# Shaping a minibinder for a CENP-V/GFA domain protein

Our target is a CENP-V/GFA domain-containing protein from Gammaproteobacteria: MDTDTRYPLKGSCNCGDIRYEVTAPFVAQIACHCMQCQKHTQSAFSLVGALRAGDFTITAGTPAKWTKTADSGNRIDCYFCARCGNRIYHHNPQQPQLIRLKLGTLEDNRVINPAMHIWTECKQPWYQIPEGVPSYPQQPPAKS

Our starting design is a minibinder of 67 residues: HLSEKERLRIIFDIQRIEYERKIRILRRLLKEHPEYAKELQAMIEFYDAPLNEVFLKEVLMDGPDAF

Structure prediction before any mutation:
């Protein structure tokens, strides 16, 4: 637990039209290397902070949305700024309590520290995962 | 006529709702009674840790497309 972090954390899209606040620590911070994540970030991986919905508030603007179907069959709503294109968060309506925030939109990047890397079988070869951080070719195994 | 999977999901949902209520009450008590901060924080962590475990499983449930 990071007791030095001051809440609320603030973030925005690149143009500033969409602004938000985060009022509690992320449950998890994850770097996902899958091919879809590489495409929508146009980078090596997506940096995602998992949040309970009650800890996340849009404070200005209204994100646009497009919807895809995950391999699980579930609907994934992808929220973004209609003006600048910046992806803000993903949301599965069947998991109403869960927000998957795009960590790169935070104002203070010093809080960004992924606890795991997933789908590393798709990892770009030039990138080296920091020593000591758990990584999984796909996802962590189920735990009893 | 609930399947085993549906029955387990309902049980988890009930526990989640109960634990979230207890945490909200404990956070209110923490604000009102800072002299008991250590005990109240420990109680909050007791209920929060299992919720975070289940929550992480939900985070991973939809696979990579959700990220």

Every structure here is a computed model, and every outcome is a prediction rather than a measurement.

Let's begin with the site. The binder's second helix lies across target V27, A50, R52 and L98. Its closing loop then passes target R100 and ends with binder F67 among target I30, C32, V48 and I118. Each round makes replacements in the best design so far, which we call the baseline.

## Round 1: L56E

When L56E is introduced into the baseline, predicted binding is essentially unchanged. Binder L56, in the second helix, only grazes target A28, I30 and M116, and the glutamate only grazes target V27. Elsewhere, binder E20 and L51 settle against target R52, with no evident net benefit. We keep the leucine.

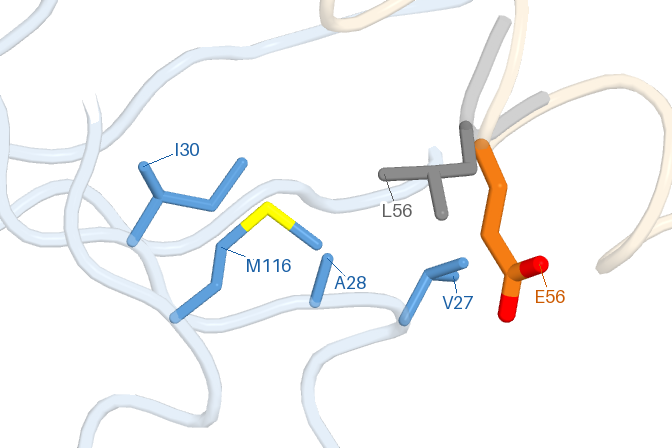
L56E near target V27, A28, I30 and M116, with the old side chain gray, the new one orange and target residues blue. The close-ups each come from a single predicted structure, whose polar contacts are dashed; the text counts only contacts that most of the models share.

## Round 2: A66D

Once A66D is made, the binder is expected to grip more loosely than the baseline. In the closing loop, A66 rests against target R100 while its backbone hydrogen-bonds to target H90. Aspartate might seem a natural partner for arginine, but this variant cannot be placed reliably. Perhaps a carboxylate needs more room than the spot offers.

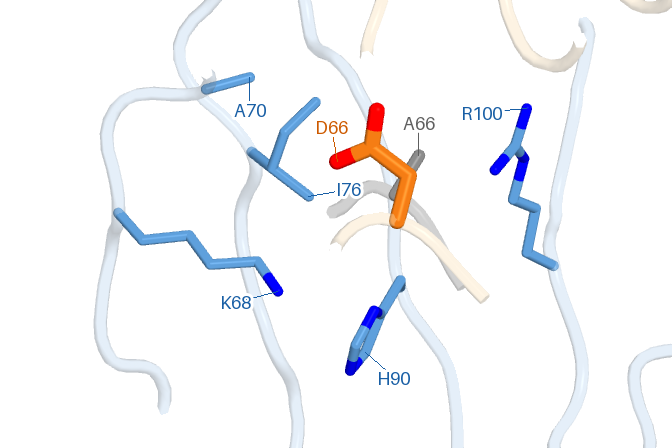
A66D beside target K68, H90 and R100.

## Round 3: L51N/E58S

In models of the complex, L51N/E58S binds less favorably than the baseline. Both original helix residues make backbone hydrogen bonds, L51 to target R52 and E58 to target Q95 and R100. The variant has no dependable bound structure. Asparagine and serine generally favor helices less, which could unsettle that backbone, but we cannot separate their effects.

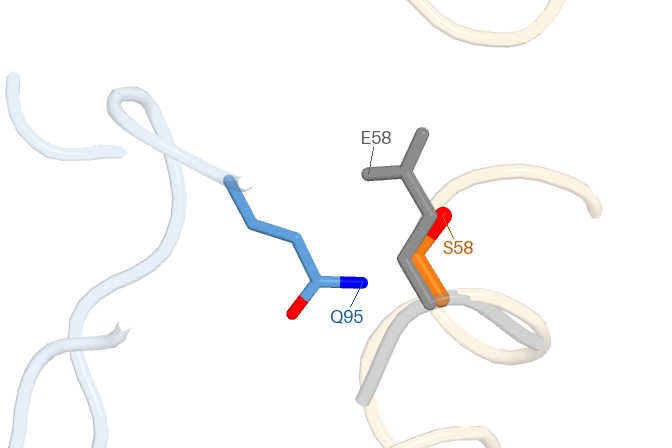
E58S beside target Q95.

## Round 4: V59R

V59R likely makes a poorer binder than the baseline. Near the end of the second helix, V59 nestles against target A50 and L98, and its backbone bonds to target R100. Where the arginine would sit is uncertain. A long, positive side chain plausibly suits neither that greasy patch nor the target arginine next door.

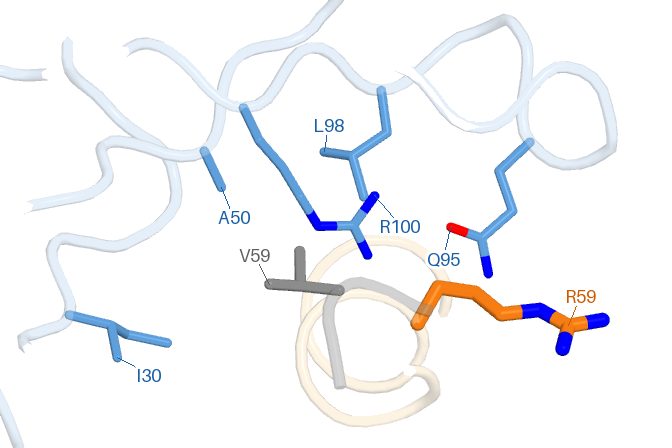
V59R among target A50, L98 and R100.

## Round 5: D62K

When D62K enters the baseline, predicted binding weakens. In the binder's loop, D62 hydrogen-bonds to target S72, N74 and N92, leans on N74 and I76, and forms a salt bridge with R100. The lysine variant yields no trustworthy arrangement. We can infer that it gives up this polar network and brings a like charge toward target R100.

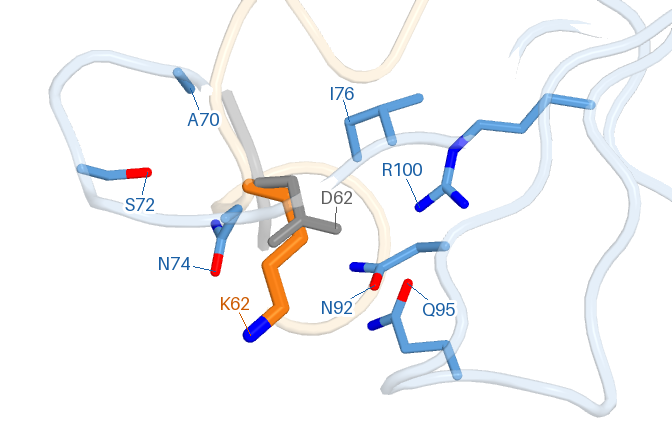
D62K among target S72, N74, N92 and R100.

## Round 6: L56K

Once L56K is made, the computed grip is about as tight as the baseline's, although the variant's placement is doubtful. This helix position has now taken either charge with little effect, which fits the leucine's marginal contact with target A28, I30 and M116. The baseline stays as it is.

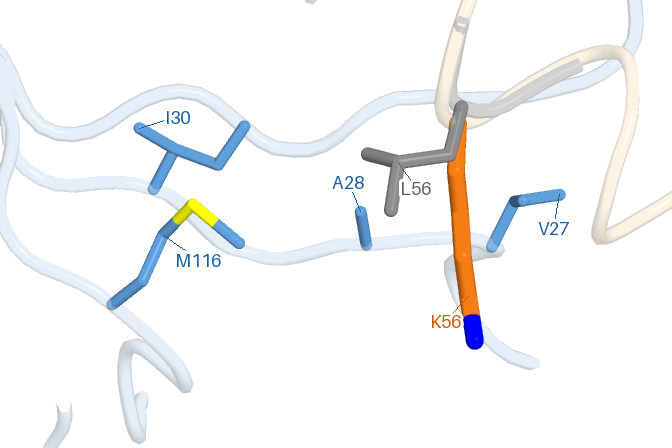
L56K near target V27, A28, I30 and M116.

## Round 7: A66L

In the modelled complex, A66L binds less favorably than the baseline. Leucine keeps this loop position nonpolar but adds bulk where alanine lies close to target H90 and R100. No convincing bound geometry emerges. Since a neutral replacement fares poorly as well as a charged one, size becomes the likelier explanation.

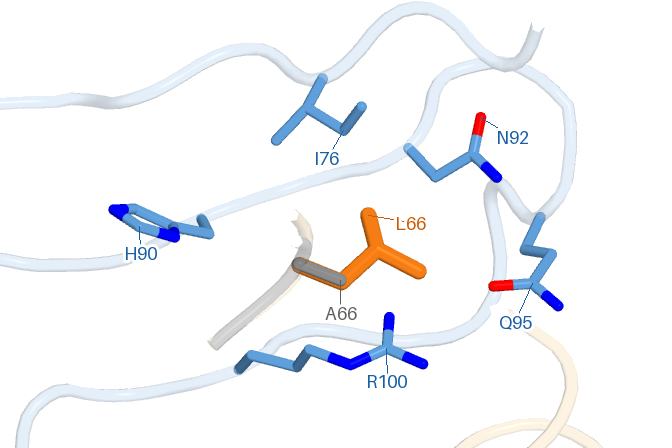
A66L beside target I76, H90 and R100.

## Round 8: A66V

With A66V, we likely have a poorer binder than the baseline. Valine is a smaller step from alanine, but it branches right beside the backbone that bonds to target H90. Its contacts remain unresolved. Together, aspartate, leucine and valine suggest that the space by target R100 takes little more than a methyl group, so A66 stays.

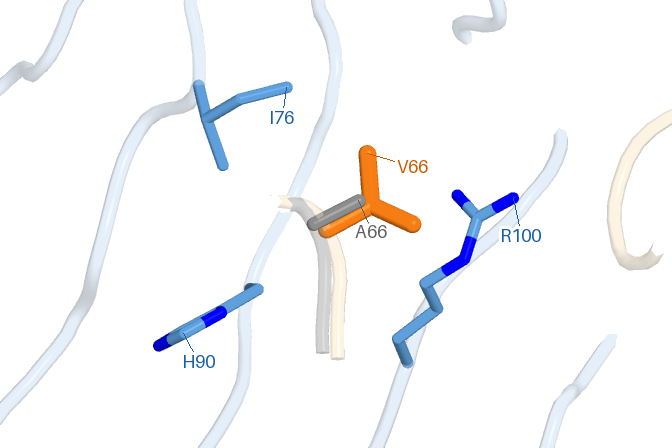
A66V beside target I76, H90 and R100.

## Round 9: L51E/E58N

When L51E/E58N is introduced, modelled binding is weaker than the baseline's. We are back at the helix positions whose backbones bond to target R52, Q95 and R100. Glutamate could in principle pair with target R52, but we have no reliable structure to show it. The contacts don't tell us which replacement is responsible, and neither is kept.

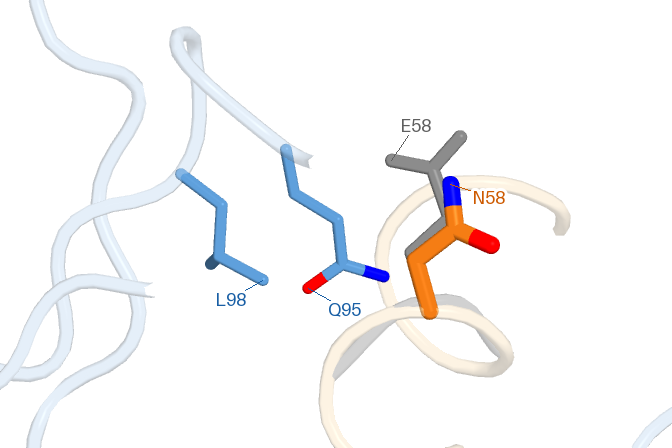
E58N near target Q95 and L98.

## Round 10: G63Y

Once G63Y is made, the binder is predicted to hold on more loosely than the baseline. Loop residue G63 merely brushes target Q139, and the tyrosine cannot be located with confidence. Glycine allows backbone turns that other residues resist, so the loop may need that freedom, or may lack room for a ring.

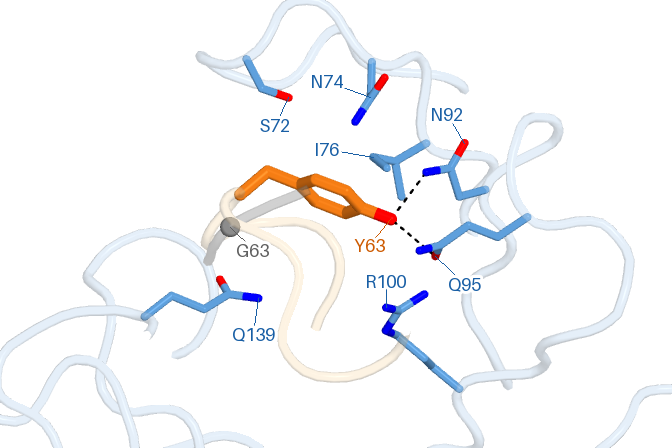
G63Y among target N74, R100 and Q139.

## Round 11: D48S/F55L

In models of the complex, D48S/F55L binds far more favorably than the baseline, and we carry both replacements forward. Both lie in the second helix. D48 only skims target R52, and the serine makes no lasting contact. F55 lies against target V27, A50, L51, R52 and L98, whereas the leucine keeps V27, R52 and L98.

Hydrogen bonds also disappear, from binder N52 to target R52 and from the binder's E58 backbone to target R100. The contacts therefore don't explain the gain. Leucine may fit more comfortably, but neither replacement is tested alone.

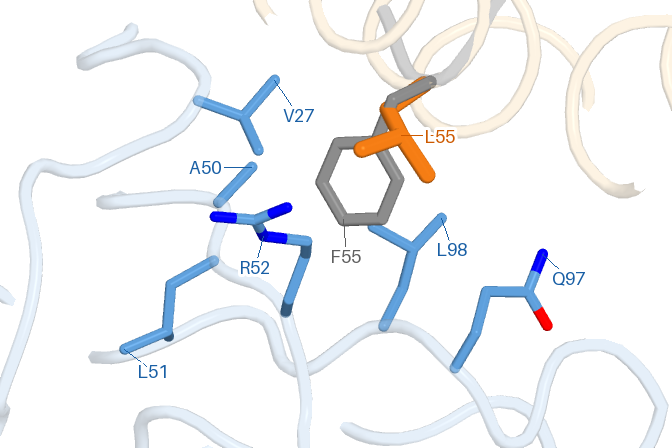
F55L against target V27, A50, R52 and L98.

## Round 12: L56M/P64I

L56M/P64I likely gives a far poorer binder than our new baseline. Helix residue L56 still touches the target only lightly, while loop residue P64 sits against target C34 and W119. The variant has no dependable placement. The earlier tolerance at position 56 makes us suspect the loss of proline, though this pair cannot establish that.

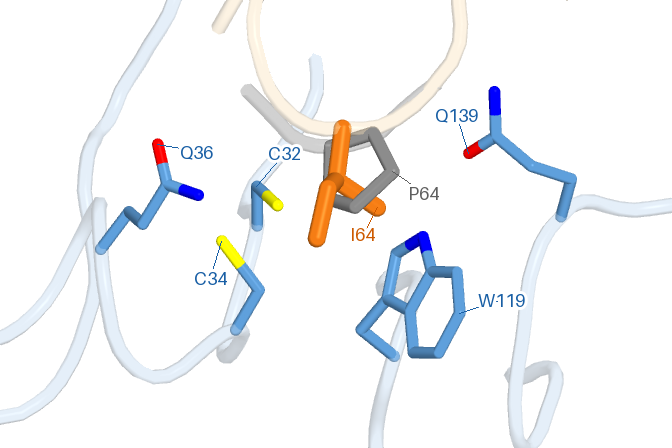
P64I beside target C34, Q36 and W119.

## Round 13: D62N

When D62N is introduced into the baseline, predicted binding falls sharply. Here D62 hydrogen-bonds to target N74 and N92, touches I76 and pairs with R100. Asparagine keeps nearly the same shape without the charge, and its contacts are uncertain. Presumably it surrenders the salt bridge and offers nothing in exchange.

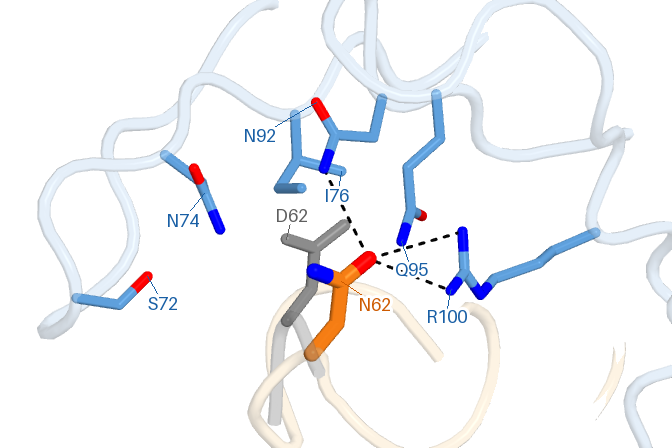
D62N among target N74, I76, N92 and R100.

## Round 14: P64V

Once P64V is made, the expected grip is much looser than the baseline's. This time the proline changes alone, and no reliable complex results. Valine is nonpolar and similar in size, so greasiness seems insufficient. The proline ring probably fits target C34 and W119 in a particular way, or holds the loop in shape.

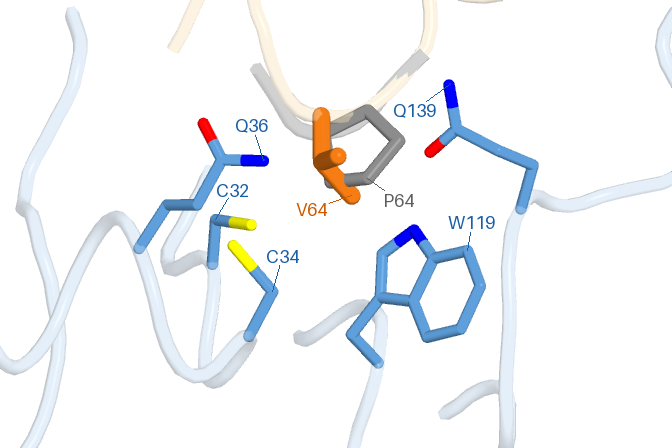
P64V beside target C32, C34 and W119.

## Round 15: K5R/L55E

As modelled, K5R/L55E binds far less favorably than the baseline. K5, in the first helix, hardly reaches target S72, while L55 presses against target V27, R52 and L98. Neither new side chain can be positioned securely. Placing a charge on that largely nonpolar patch is the likelier cost, even with target R52 nearby, but the replacements are not separated.

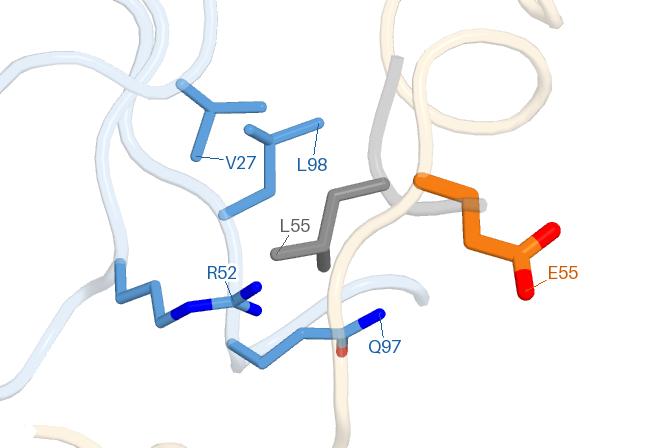
L55E near target V27, R52 and L98.

## Round 16: L60M

L60M likely makes a better binder than the baseline, and we adopt it. At the end of the second helix, leucine touches target P140 and bonds through its backbone to target Q139. Methionine keeps both interactions and adds packing against target I30, I118 and Q139. Its longer, flexible side chain appears to reach nonpolar surface that branched leucine misses.

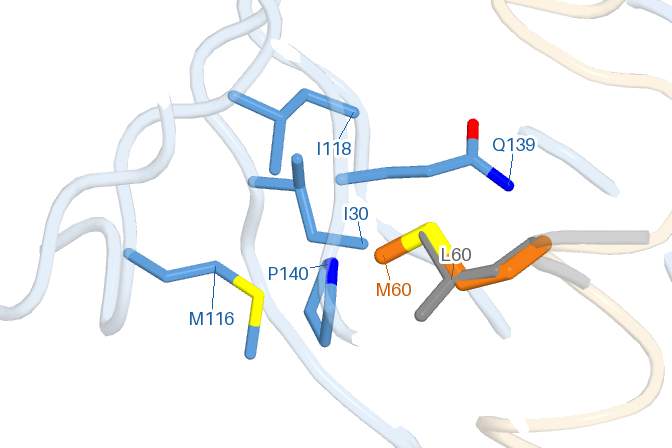
L60M among target I30, I118, Q139 and P140.

## Round 17: V59G/M60E

When V59G/M60E goes into this baseline, computed binding is greatly weakened. Glycine removes the side chain that meets target A50 and L98, and glutamate puts a charge where methionine meets target I30, I118 and P140. Either could plausibly undo the helix's hold. With both changed and no trustworthy structure, we cannot divide the blame.

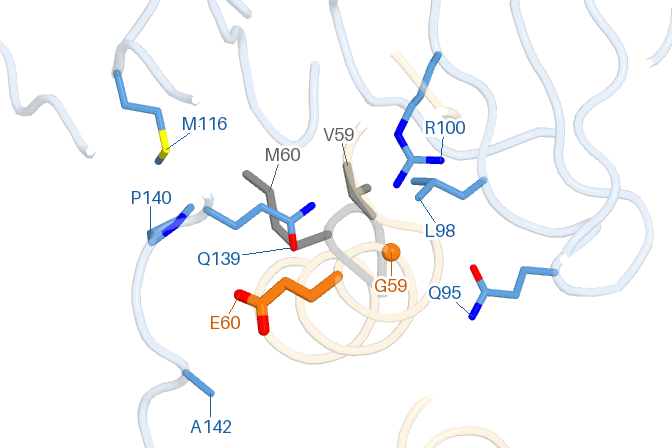
V59G/M60E near target L98, R100, Q139 and P140.

## Round 18: D62Y

Once D62Y is made, the binder is predicted to grip more tightly, and this becomes the baseline. Just before the change, D62 hydrogen-bonds to target S72, N74 and N92 but shows no salt bridge. Tyrosine instead lies against target N74 and Q95, with a backbone bond to Q139.

Elsewhere, binder F12 gains contact with target K143 and S144, and binder K57 with K143. Binder L55 loses target L98, M60 loses target I118, and A66 loses its bond to target H90. The new packing seems to outweigh these losses, a trade that lysine and asparagine apparently cannot offer.

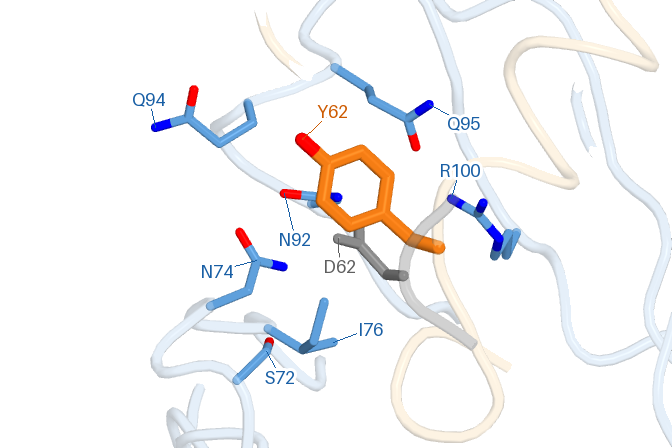
D62Y among target N74, N92, Q95 and R100.

## Round 19: N52D

In the modelled complex, N52D binds far less favorably than the baseline. In the second helix, N52 rests on target V27 and hydrogen-bonds to its backbone, whereas aspartate makes only glancing contact there. Asparagine's amide can donate a hydrogen bond and a carboxylate cannot, which probably explains the loss. We keep N52.

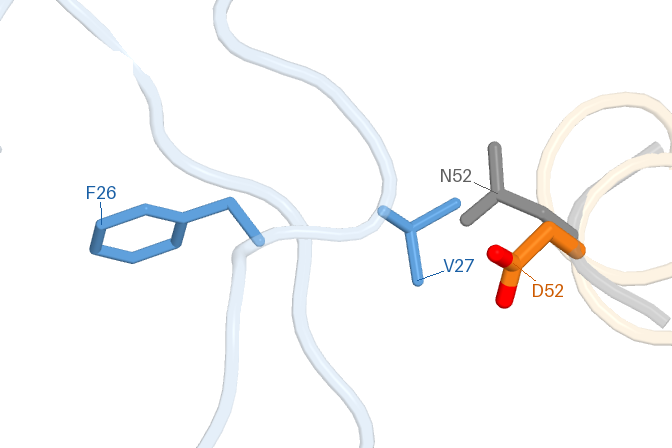
N52D beside target F26 and V27.

## What this target wants from a binder

Our best design carries D48S/F55L/L60M/D62Y: HLSEKERLRIIFDIQRIEYERKIRILRRLLKEHPEYAKELQAMIEFYSAPLNEVLLKEVMMYGPDAF

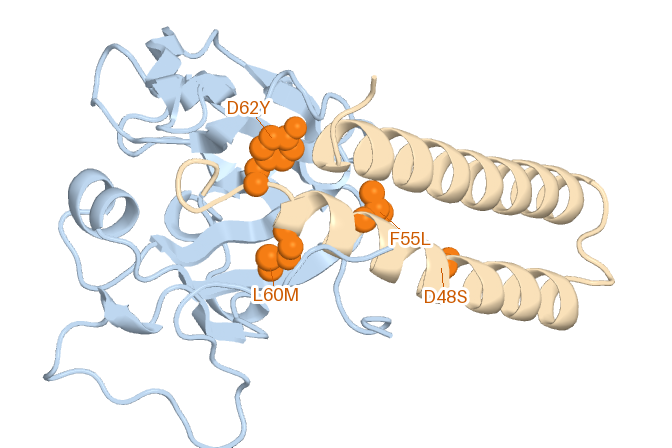
The final complex, with the target pale blue, the binder pale orange and the side chains of D48S/F55L/L60M/D62Y as orange spheres.

This design is predicted to bind far better than the start, and its interface is modelled with confidence.

Along the binder's second helix, the predictions favor an amide at 52 for the backbone of target V27, followed by nonpolar side chains: L55 against target V27 and R52, V59 against target A50 and L98, and M60 against target M116, Q139 and P140. The support for binder L55 comes jointly with S48. Position 56 tolerates either charge, at least in the starting design.

In the binder's loop, they favor tyrosine at 62 against target N74 and Q95, glycine at 63, proline at 64 against target C34 and W119, and alanine at 66 by target R100. Binder F67 sits among target C32, V48 and I118, though no round tests it.

Finally, the predictions argue against charges at binder positions 55, 59 and 60, most directly at 59. They also disfavor aspartate at 52, lysine or asparagine at 62, extra bulk at 63 or 66, and giving up the proline at 64.